Mutating a minibinder against a YigZ family protein

The surface covered by the binder, on a YigZ family protein from Eubacteriales, was made largely of loops, bordered by strands and helices. It mixed exposed aromatic rings with charged side chains and accessible backbone. The binder was a helical miniprotein of 67 residues. All structures here were computed, and every verdict on binding came from a prediction, not a measurement.

Target sequence: MTGYKVPYANAEAEFVEKKSRFVGRMYKVAAPEEANEILAALRKREWDATHHVYAYTLIGGAMRFSDDGEPQGTAGMPTLDVLKREEVFDALCVTTRWFGGTLLGAGGLTRAYAKACKLALDAAGIAVMTPFTQVGITCDYTWLELLRKHLALFDAVEEHAEYGADVMLTVLLPSERFEAFAGHIVDVTNGRVVPARGTEKLFAKKLS

Starting binder: RKRELKREIRRRLRELEEDIDDDDPNADAKRRKLEERRKYLEEKADTEEALEKLLNAVEMLEEYYAQ

Folding the sequences together gives this model.
């Protein structure tokens, strides 16, 4: 469950094609229930839309799509295909259309719904779910400045510091870097400071 | 007049529903959309402005389904 792509943020994009207005919306979602809640809210808010087409795919394997009254196969599947081609998970795309009086044809619809999803995904950006490890560091005050300098060298982020008889730092860094970080700290402190591996969590790291 | 507009919208929604082919793969989606508009008409459309917006939304469905 590591190293997979998700939408970075919720976002939307809008365009007009042959007098129809299309609004593609991208959401990061963790479960089918969350996707259903978002869809229900959109249907209530934009009840006057002709279609609310959607597709979602989750890292656990759940996926679903709907044409929502468009000709079969012309809307939901093209939307899902964009998500699958981009290999983005935990993603819901809802494309809302207000029919403008001019038909697009099956090919035109397929292209419009794919475009809406792609534009919405571009607007959302992509992040990679990356494992991070919390690290506990207990040291006396004489080591504090040195340790903080070395945190920066490893792109480690200080989450918390508790000041008592000793200093207890809680830091966060990519899990893959823990062994190198820990070894380096032990080395530069001659074994006086030994980082302790803590809880691992997944965090979204934006692709640059 | 609001009363006349409500009556007209109600009639148009009934005609759209009657025209739905039960064998159409989109029949359920069409019925849901008509029901959503019917609920809006009866529960929330209290002003002439709201009724005109609803009429326009019904006309868009009529135009789309007429293809």
């Amino acid at each position: 469950m590591t190293g997979y792509k998700v939408p970075y943020a919720n976002a939307e994009a809008e365009f007009v094609e042959k007098k129809s207005r299309f609004v593609g919306r991208m959401y990061k979602v963790a479960a089918p229930e969350e996707a259903n809640e978002i869809l229900a809210a959109l249907r209530k808010r934009e009840w006057d839309a002709t279609h609310h087409v959607y597709a979602y795919t989750l890292i656990g394997g759940a996926m679903r799509f709907s044409d929502d009254g468009e000709p079969q196969g012309t809307a939901g599947m093209p939307t899902l295909d964009v998500l699958k081609r981009e290999e983005v998970f935990d993603a819901l795309c809802v494309t809302t259309r207000w029919f403008g009086g001019t038909l697009l044809g099956a090919g035109g619809l397929t292209r419009a719904y794919a475009k809406a999803c792609k534009l919405a995904l571009d607007a959302a950006g992509i992040a990679v779910m990356t494992p991070f490890t919390q690290v506990g560091i207990t040291c006396d005050y004489t080591w504090l400045e040195l340790l903080r300098k070395h945190l920066a060298l490893f792109d480690a982020v200080e989450e918390h510091a508790e000041y008592g008889a000793d200093v207890m730092l809680t830091v966060l860094l990519p899990s893959e870097r823990f062994e190198a970080f820990a070894g380096h700290i032990v080395d530069v402190t001659n074994g006086r400071v030994v980082p302790a591996r803590g809880t691992e969590k997944l965090f979204a790291k934006k692709l640059s | 007049r609001k009363r006349e507009l409500k009556r007209e919208i109600r009639r148009r929604l009934r005609e759209l529903e009657e025209d739905i082919d039960d064998d159409d793969p989109n029949a359920d989606a069409k019925r849901r959309k008509l029901e959503e508009r019917r609920k809006y008409l009866e529960e929330k459309a209290d002003t002439e402005e709201a009724l005109e917006k609803l009429l326009n939304a019904v006309e868009m469905l009529e135009e789309y389904y007429a293809q």

At the start, the binder's second helix reached the target's Asp68 through Arg32 and Lys33, and the backbone of its Trp47, Asp48 and Ala49 through Arg37. The third helix lay against target Trp47, Thr50, His51 and Phe99. Each candidate was made from the best design so far, called the parent. All mutations were in the binder.

The candidate bearing arginine 10 to glutamine, glutamate 36 to glutamine and tyrosine 64 to histidine was predicted to bind worse than the parent. Arg10 had no lasting contact, and Glu36 only grazed target Arg43. Tyr64, however, had rested on target Thr50, His51 and Phe99 and hydrogen-bonded to Glu70. A smaller ring may have filled that site less well, but the candidate could not be placed reliably.

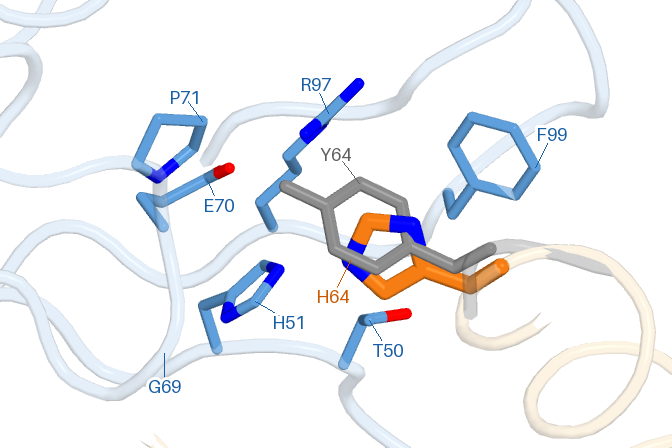
Tyrosine 64 to histidine near target Thr50, His51, Glu70 and Phe99, with the old side chain gray, the new one orange and target residues blue. The close-ups each come from a single predicted structure, whose polar contacts are dashed; a bond that most other predictions lack is treated as absent in the text.

Versus the parent, the candidate with asparagine 26 to aspartate, arginine 32 to tyrosine and lysine 53 to phenylalanine was probably a far weaker binder. Asn26 had hydrogen-bonded to the backbone of target Gly69 and Glu70, Arg32 had paired with Asp68, and Lys53 had leaned on Trp47. The new pose was uncertain. Adding a negative charge and removing a positive one near this acidic loop may have been costly.

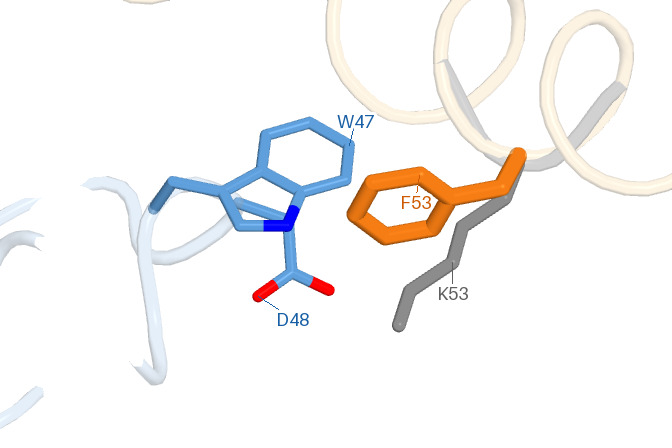
Lysine 53 to phenylalanine, laid onto the parent's pose, near target Trp47 and Asp48.

Introducing leucine 54 to tyrosine and alanine 57 to glycine decreased the predicted affinity. Both original residues had touched target Trp47, and Ala57 also met Asp48. No dependable pose emerged. Glycine removes a methyl group and tends to loosen helices, while tyrosine may have been too bulky here.

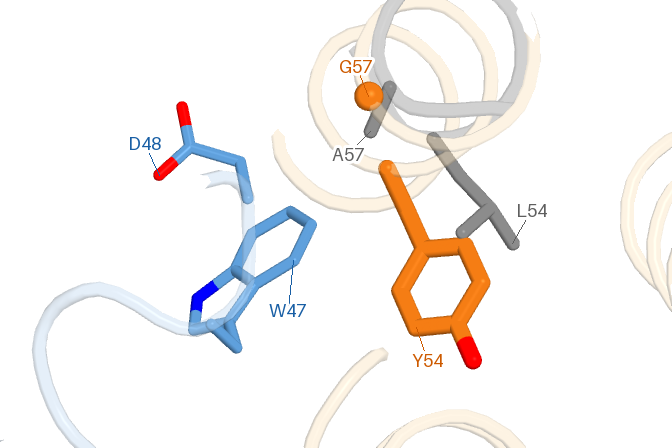
Leucine 54 to tyrosine and alanine 57 to glycine beside target Trp47 and Asp48.

Applied together, arginine 7 to glutamate, leucine 16 to methionine, arginine 32 to tyrosine and glutamate 36 to phenylalanine strongly favored binding in the prediction, and this candidate became the parent. Positions 7 and 16 made no sustained contact before or after. Arg32 had formed a salt bridge with target Asp68 but sat near the like charge of Arg43, whereas Tyr32 packed against and hydrogen-bonded to both. Where Glu36 had only brushed Arg43, Phe36 lay on target Arg43, Lys44 and Trp47. Binder Ala29 also gained contact with Asp68, while Asn26 lost its bond to Glu70.

Aromatic rings suit the long stems of arginine and lysine as well as other rings, so positions 32 and 36 plausibly drove the gain. Neither was tested alone, and Tyr32 had already appeared in a much poorer candidate.

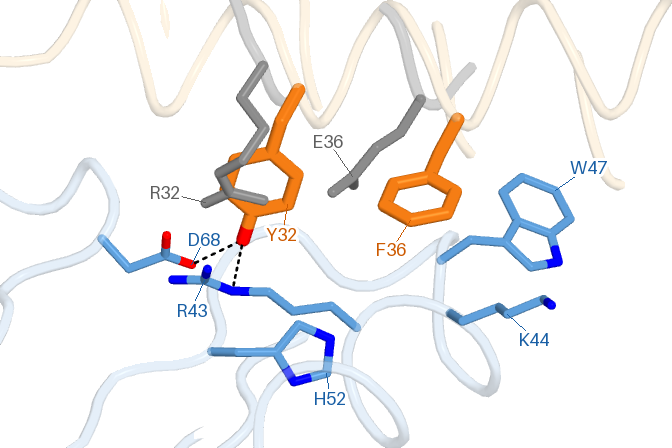
Arginine 32 to tyrosine and glutamate 36 to phenylalanine among target Arg43, Lys44, Trp47 and Asp68.

The candidate with arginine 11 to glutamate, phenylalanine 36 to glutamine, arginine 37 to phenylalanine and glutamine 67 to arginine was set against the new parent, and its predicted binding was far inferior. Arg11 had been away from the interface, and Gln67 had touched target Leu103. No reliable complex was obtained, but the likelier costs were the ring at 36 and the backbone bonds of Arg37, which a phenylalanine side chain cannot make.

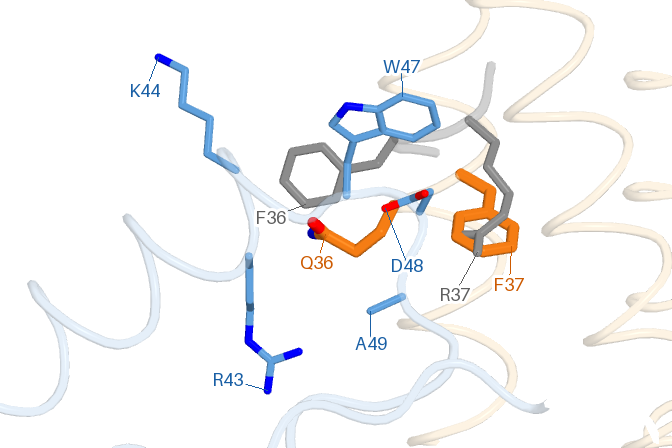
Phenylalanine 36 to glutamine and arginine 37 to phenylalanine near target Arg43, Lys44, Trp47, Asp48 and Ala49.

Relative to the parent, lysine 53 to arginine, alanine 57 to glutamine and tyrosine 64 to tryptophan made a much poorer predicted binder. All were enlargements at existing contacts: 53 and 57 against target Trp47, and 64 against Thr50, His51 and Phe99. Crowding was possible, as was loss of the tyrosine's bond to Glu70, though the pose was too doubtful to tell.

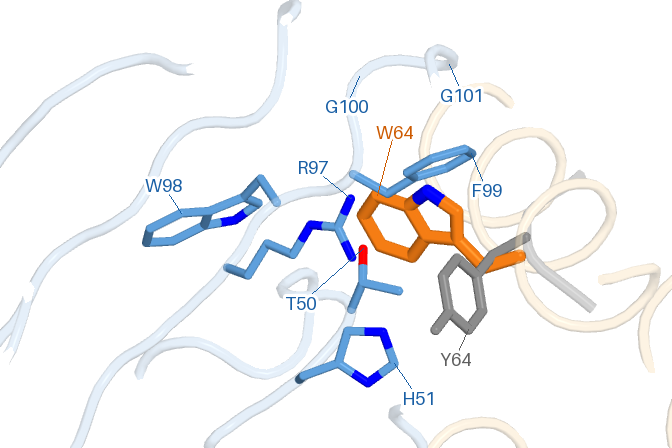
Tyrosine 64 to tryptophan, laid onto the parent's pose, near target Thr50, His51 and Phe99.

The binder bearing phenylalanine 36 to methionine, tyrosine 40 to phenylalanine and tyrosine 64 to leucine was expected to hold the target far less well. Phe36 and Tyr40 had both contacted target Trp47, and Tyr64 had bonded to Glu70. The candidate found no convincing placement. Its replacements were all hydrophobic, suggesting that greasiness could not stand in for the lost rings and hydroxyls.

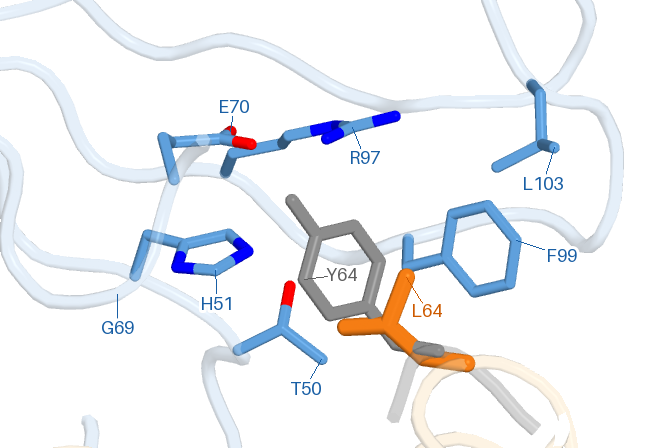
Tyrosine 64 to leucine near target Thr50, His51, Glu70 and Phe99.

Versus the parent, the candidate with phenylalanine 36 to leucine, leucine 54 to aspartate, leucine 61 to isoleucine and glutamate 63 to threonine was probably much the weaker binder. Leu61 had only skimmed target Thr50, and Glu63 had rested on Phe99. The pose was unresolved, but target Trp47 stood to lose an aromatic neighbor at 36 and to receive a charge in place of leucine at 54.

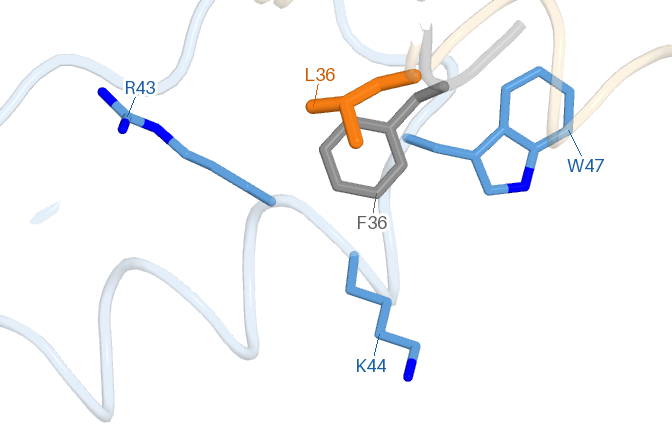
Phenylalanine 36 to leucine, laid onto the parent's pose, near target Arg43, Lys44 and Trp47.

Introducing arginine 37 to lysine, alanine 57 to leucine and glutamate 63 to isoleucine sharply decreased the computed affinity. Leu57 and Ile63 kept their predecessors' partners. Lys37 still touched target Trp47 and bonded to its backbone, but no longer to that of Asp48 or Ala49. Elsewhere, binder Met60 reached target Gly100, and Tyr64 gained a bond to His51 but left Thr50. The lost backbone bonds suggested that charge was not enough at 37, where arginine's branched tip can bridge neighboring carbonyls.

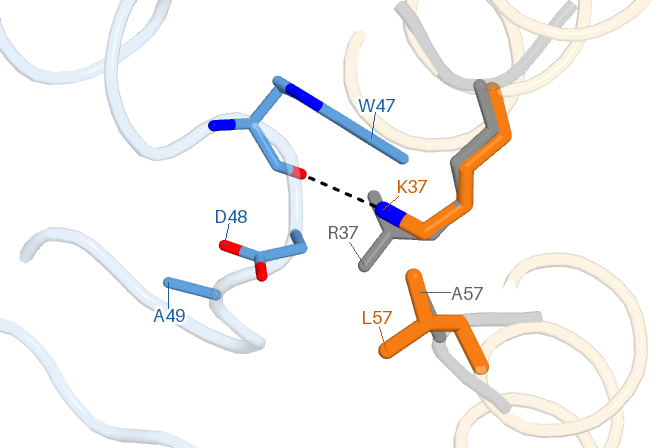
Arginine 37 to lysine and alanine 57 to leucine beside target Trp47, Asp48 and Ala49.

Applied to the parent, tyrosine 32 to tryptophan and arginine 37 to methionine were predicted to disfavor binding strongly. Tyr32 had linked target Arg43 and Asp68, and Arg37 had held the Trp47 loop. The new contacts could not be established, but tryptophan lacks the hydroxyl and methionine cannot donate side-chain hydrogen bonds, so either might have been responsible.

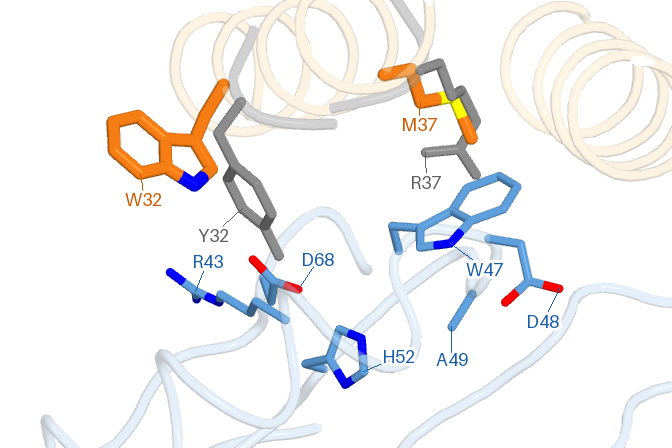
Tyrosine 32 to tryptophan and arginine 37 to methionine near target Arg43, Trp47, Asp48, Ala49 and Asp68.

The candidate with lysine 30 to leucine and leucine 34 to isoleucine was set against the parent, and its predicted binding was superior, so it became the parent. Neither position, both in the second helix, engaged the target consistently before or after. The contacts did not explain the gain; better internal packing was one possibility.

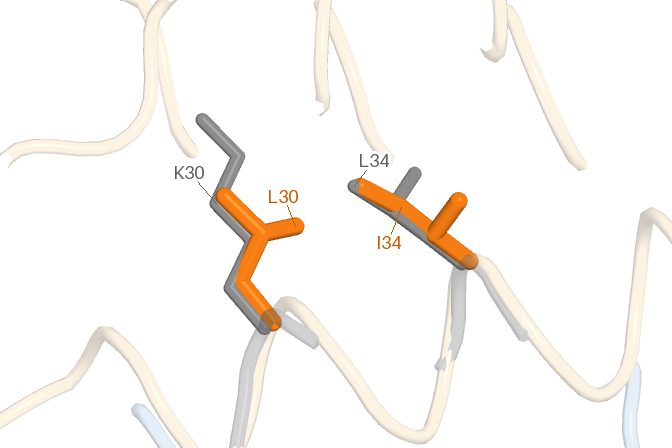
Lysine 30 to leucine and leucine 34 to isoleucine, with no target residue close enough to draw.

Relative to that parent, arginine 14 to glutamate, aspartate 28 to glutamate and tyrosine 65 to glutamine made a roughly equivalent predicted binder, and the parent was kept. Positions 14 and 28 stayed off the interface. Gln65 gave up the tyrosine's glancing contact with target His51, Asp68 and Gly69, while binder Lys53 settled back onto Trp47. These peripheral changes apparently mattered little or canceled out.

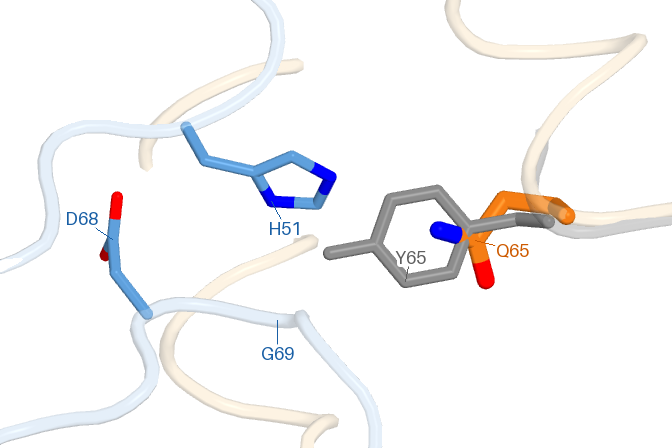
Tyrosine 65 to glutamine near target His51, Asp68 and Gly69.

The binder bearing asparagine 26 to leucine, lysine 53 to glutamate, leucine 54 to methionine and tyrosine 64 to arginine was predicted to bind far worse than the parent. Asn26 had bonded to the backbone of target Gly69, Lys53 had grazed Asp48, and Leu54 had met Trp47. No trustworthy pose was found. Glu53 may have been repelled by Asp48, and Arg64 gave up the ring that had lain against His51 and Phe99.

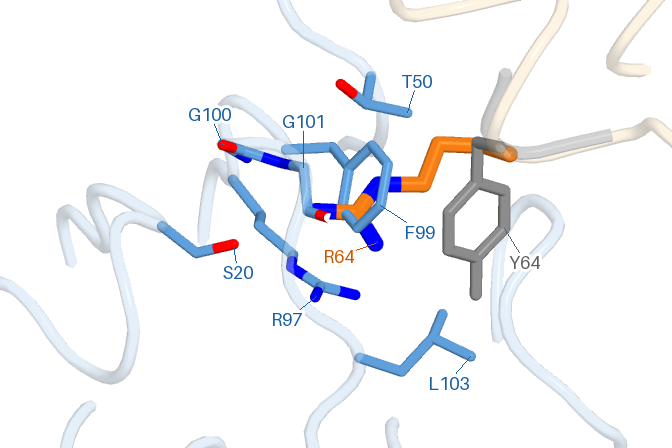
Tyrosine 64 to arginine, laid onto the parent's pose, near target Thr50, Arg97 and Phe99.

Versus the parent, the candidate with tyrosine 64 to histidine and glutamine 67 to tyrosine was probably the weaker binder. His64 still packed against target Thr50, His51 and Phe99, but hydrogen-bonded to His51 and Arg97 instead of Glu70. Tyr67 lost the glutamine's contact with Leu103, while binder Tyr65 moved onto His51. The new interactions seemingly did not repay the losses.

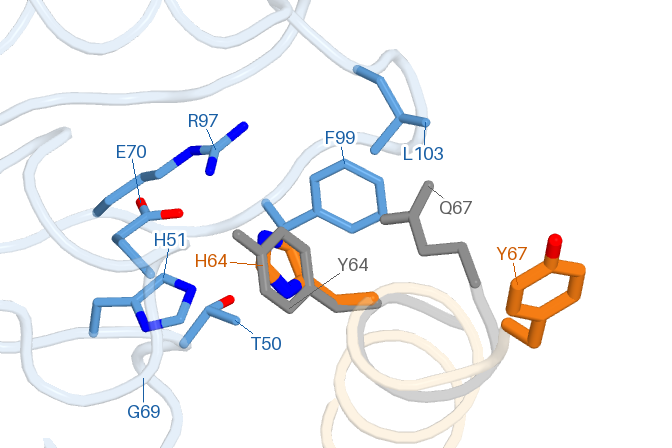
Tyrosine 64 to histidine and glutamine 67 to tyrosine near target His51, Glu70, Arg97, Phe99 and Leu103.

Introducing aspartate 28 to glutamate, lysine 44 to glutamate and tyrosine 65 to glutamine increased the predicted affinity, and all three were kept. None of the new side chains held a steady contact. Binder Lys53 packed against target Trp47, and Met60 met Phe99 and Gly100 as Glu63 left Phe99. The mutations at 28 and 65 had appeared in the roughly neutral candidate, so the difference lay in gaining Glu44 or retaining Arg14. In the starting design, binder Lys44 had sat near the target's own Lys44, making more favorable electrostatics a plausible but unproven explanation.

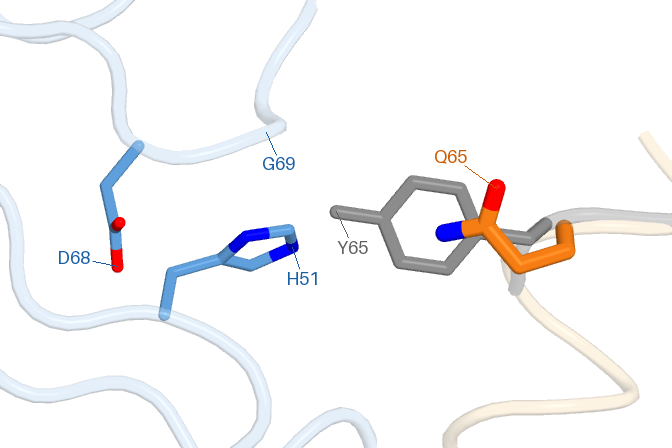
Tyrosine 65 to glutamine beside target His51, Asp68 and Gly69.

This candidate was the best overall, with a confidently modelled interface and far better predicted binding than the start. It carried Glu7, Met16, Glu28, Leu30, Tyr32, Ile34, Phe36, Glu44 and Gln65.

Final binder: RKRELKEEIRRRLREMEEDIDDDDPNAEALRYKIEFRRKYLEEEADTEEALEKLLNAVEMLEEYQAQ

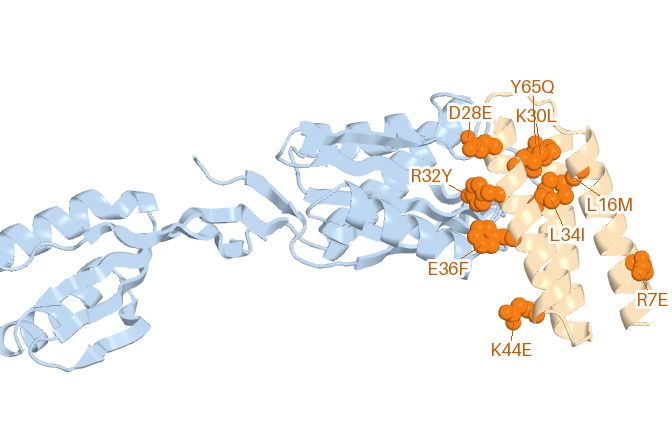
The final complex, with the target pale blue, the binder pale orange and side chains that differ from the start as orange spheres.

The predictions favored a binder combining aromatic packing with well-placed hydrogen bonds. On the second helix, that meant tyrosine at 32 to link target Arg43 and Asp68, and phenylalanine at 36 against Arg43, Lys44 and Trp47. Arginine at 37 held the backbone of the Trp47 loop, and Lys33, never varied, tied together target Thr50, His51 and Asp68. Binder Tyr40, Lys53 and Leu54 surrounded Trp47, with a small alanine at 57 beside Asp48. On the third helix, tyrosine at 64 combined packing on Thr50, His51 and Phe99 with a bond to Glu70, flanked by Met60 on Phe99 and Gln67 on Leu103.

The predictions disfavored candidates that replaced Arg37 or Tyr64, removed the ring at 36, resized Ala57, or put acidic residues at 26, 53 or 54. Because mutations always came in groups, these preferences remained inferences.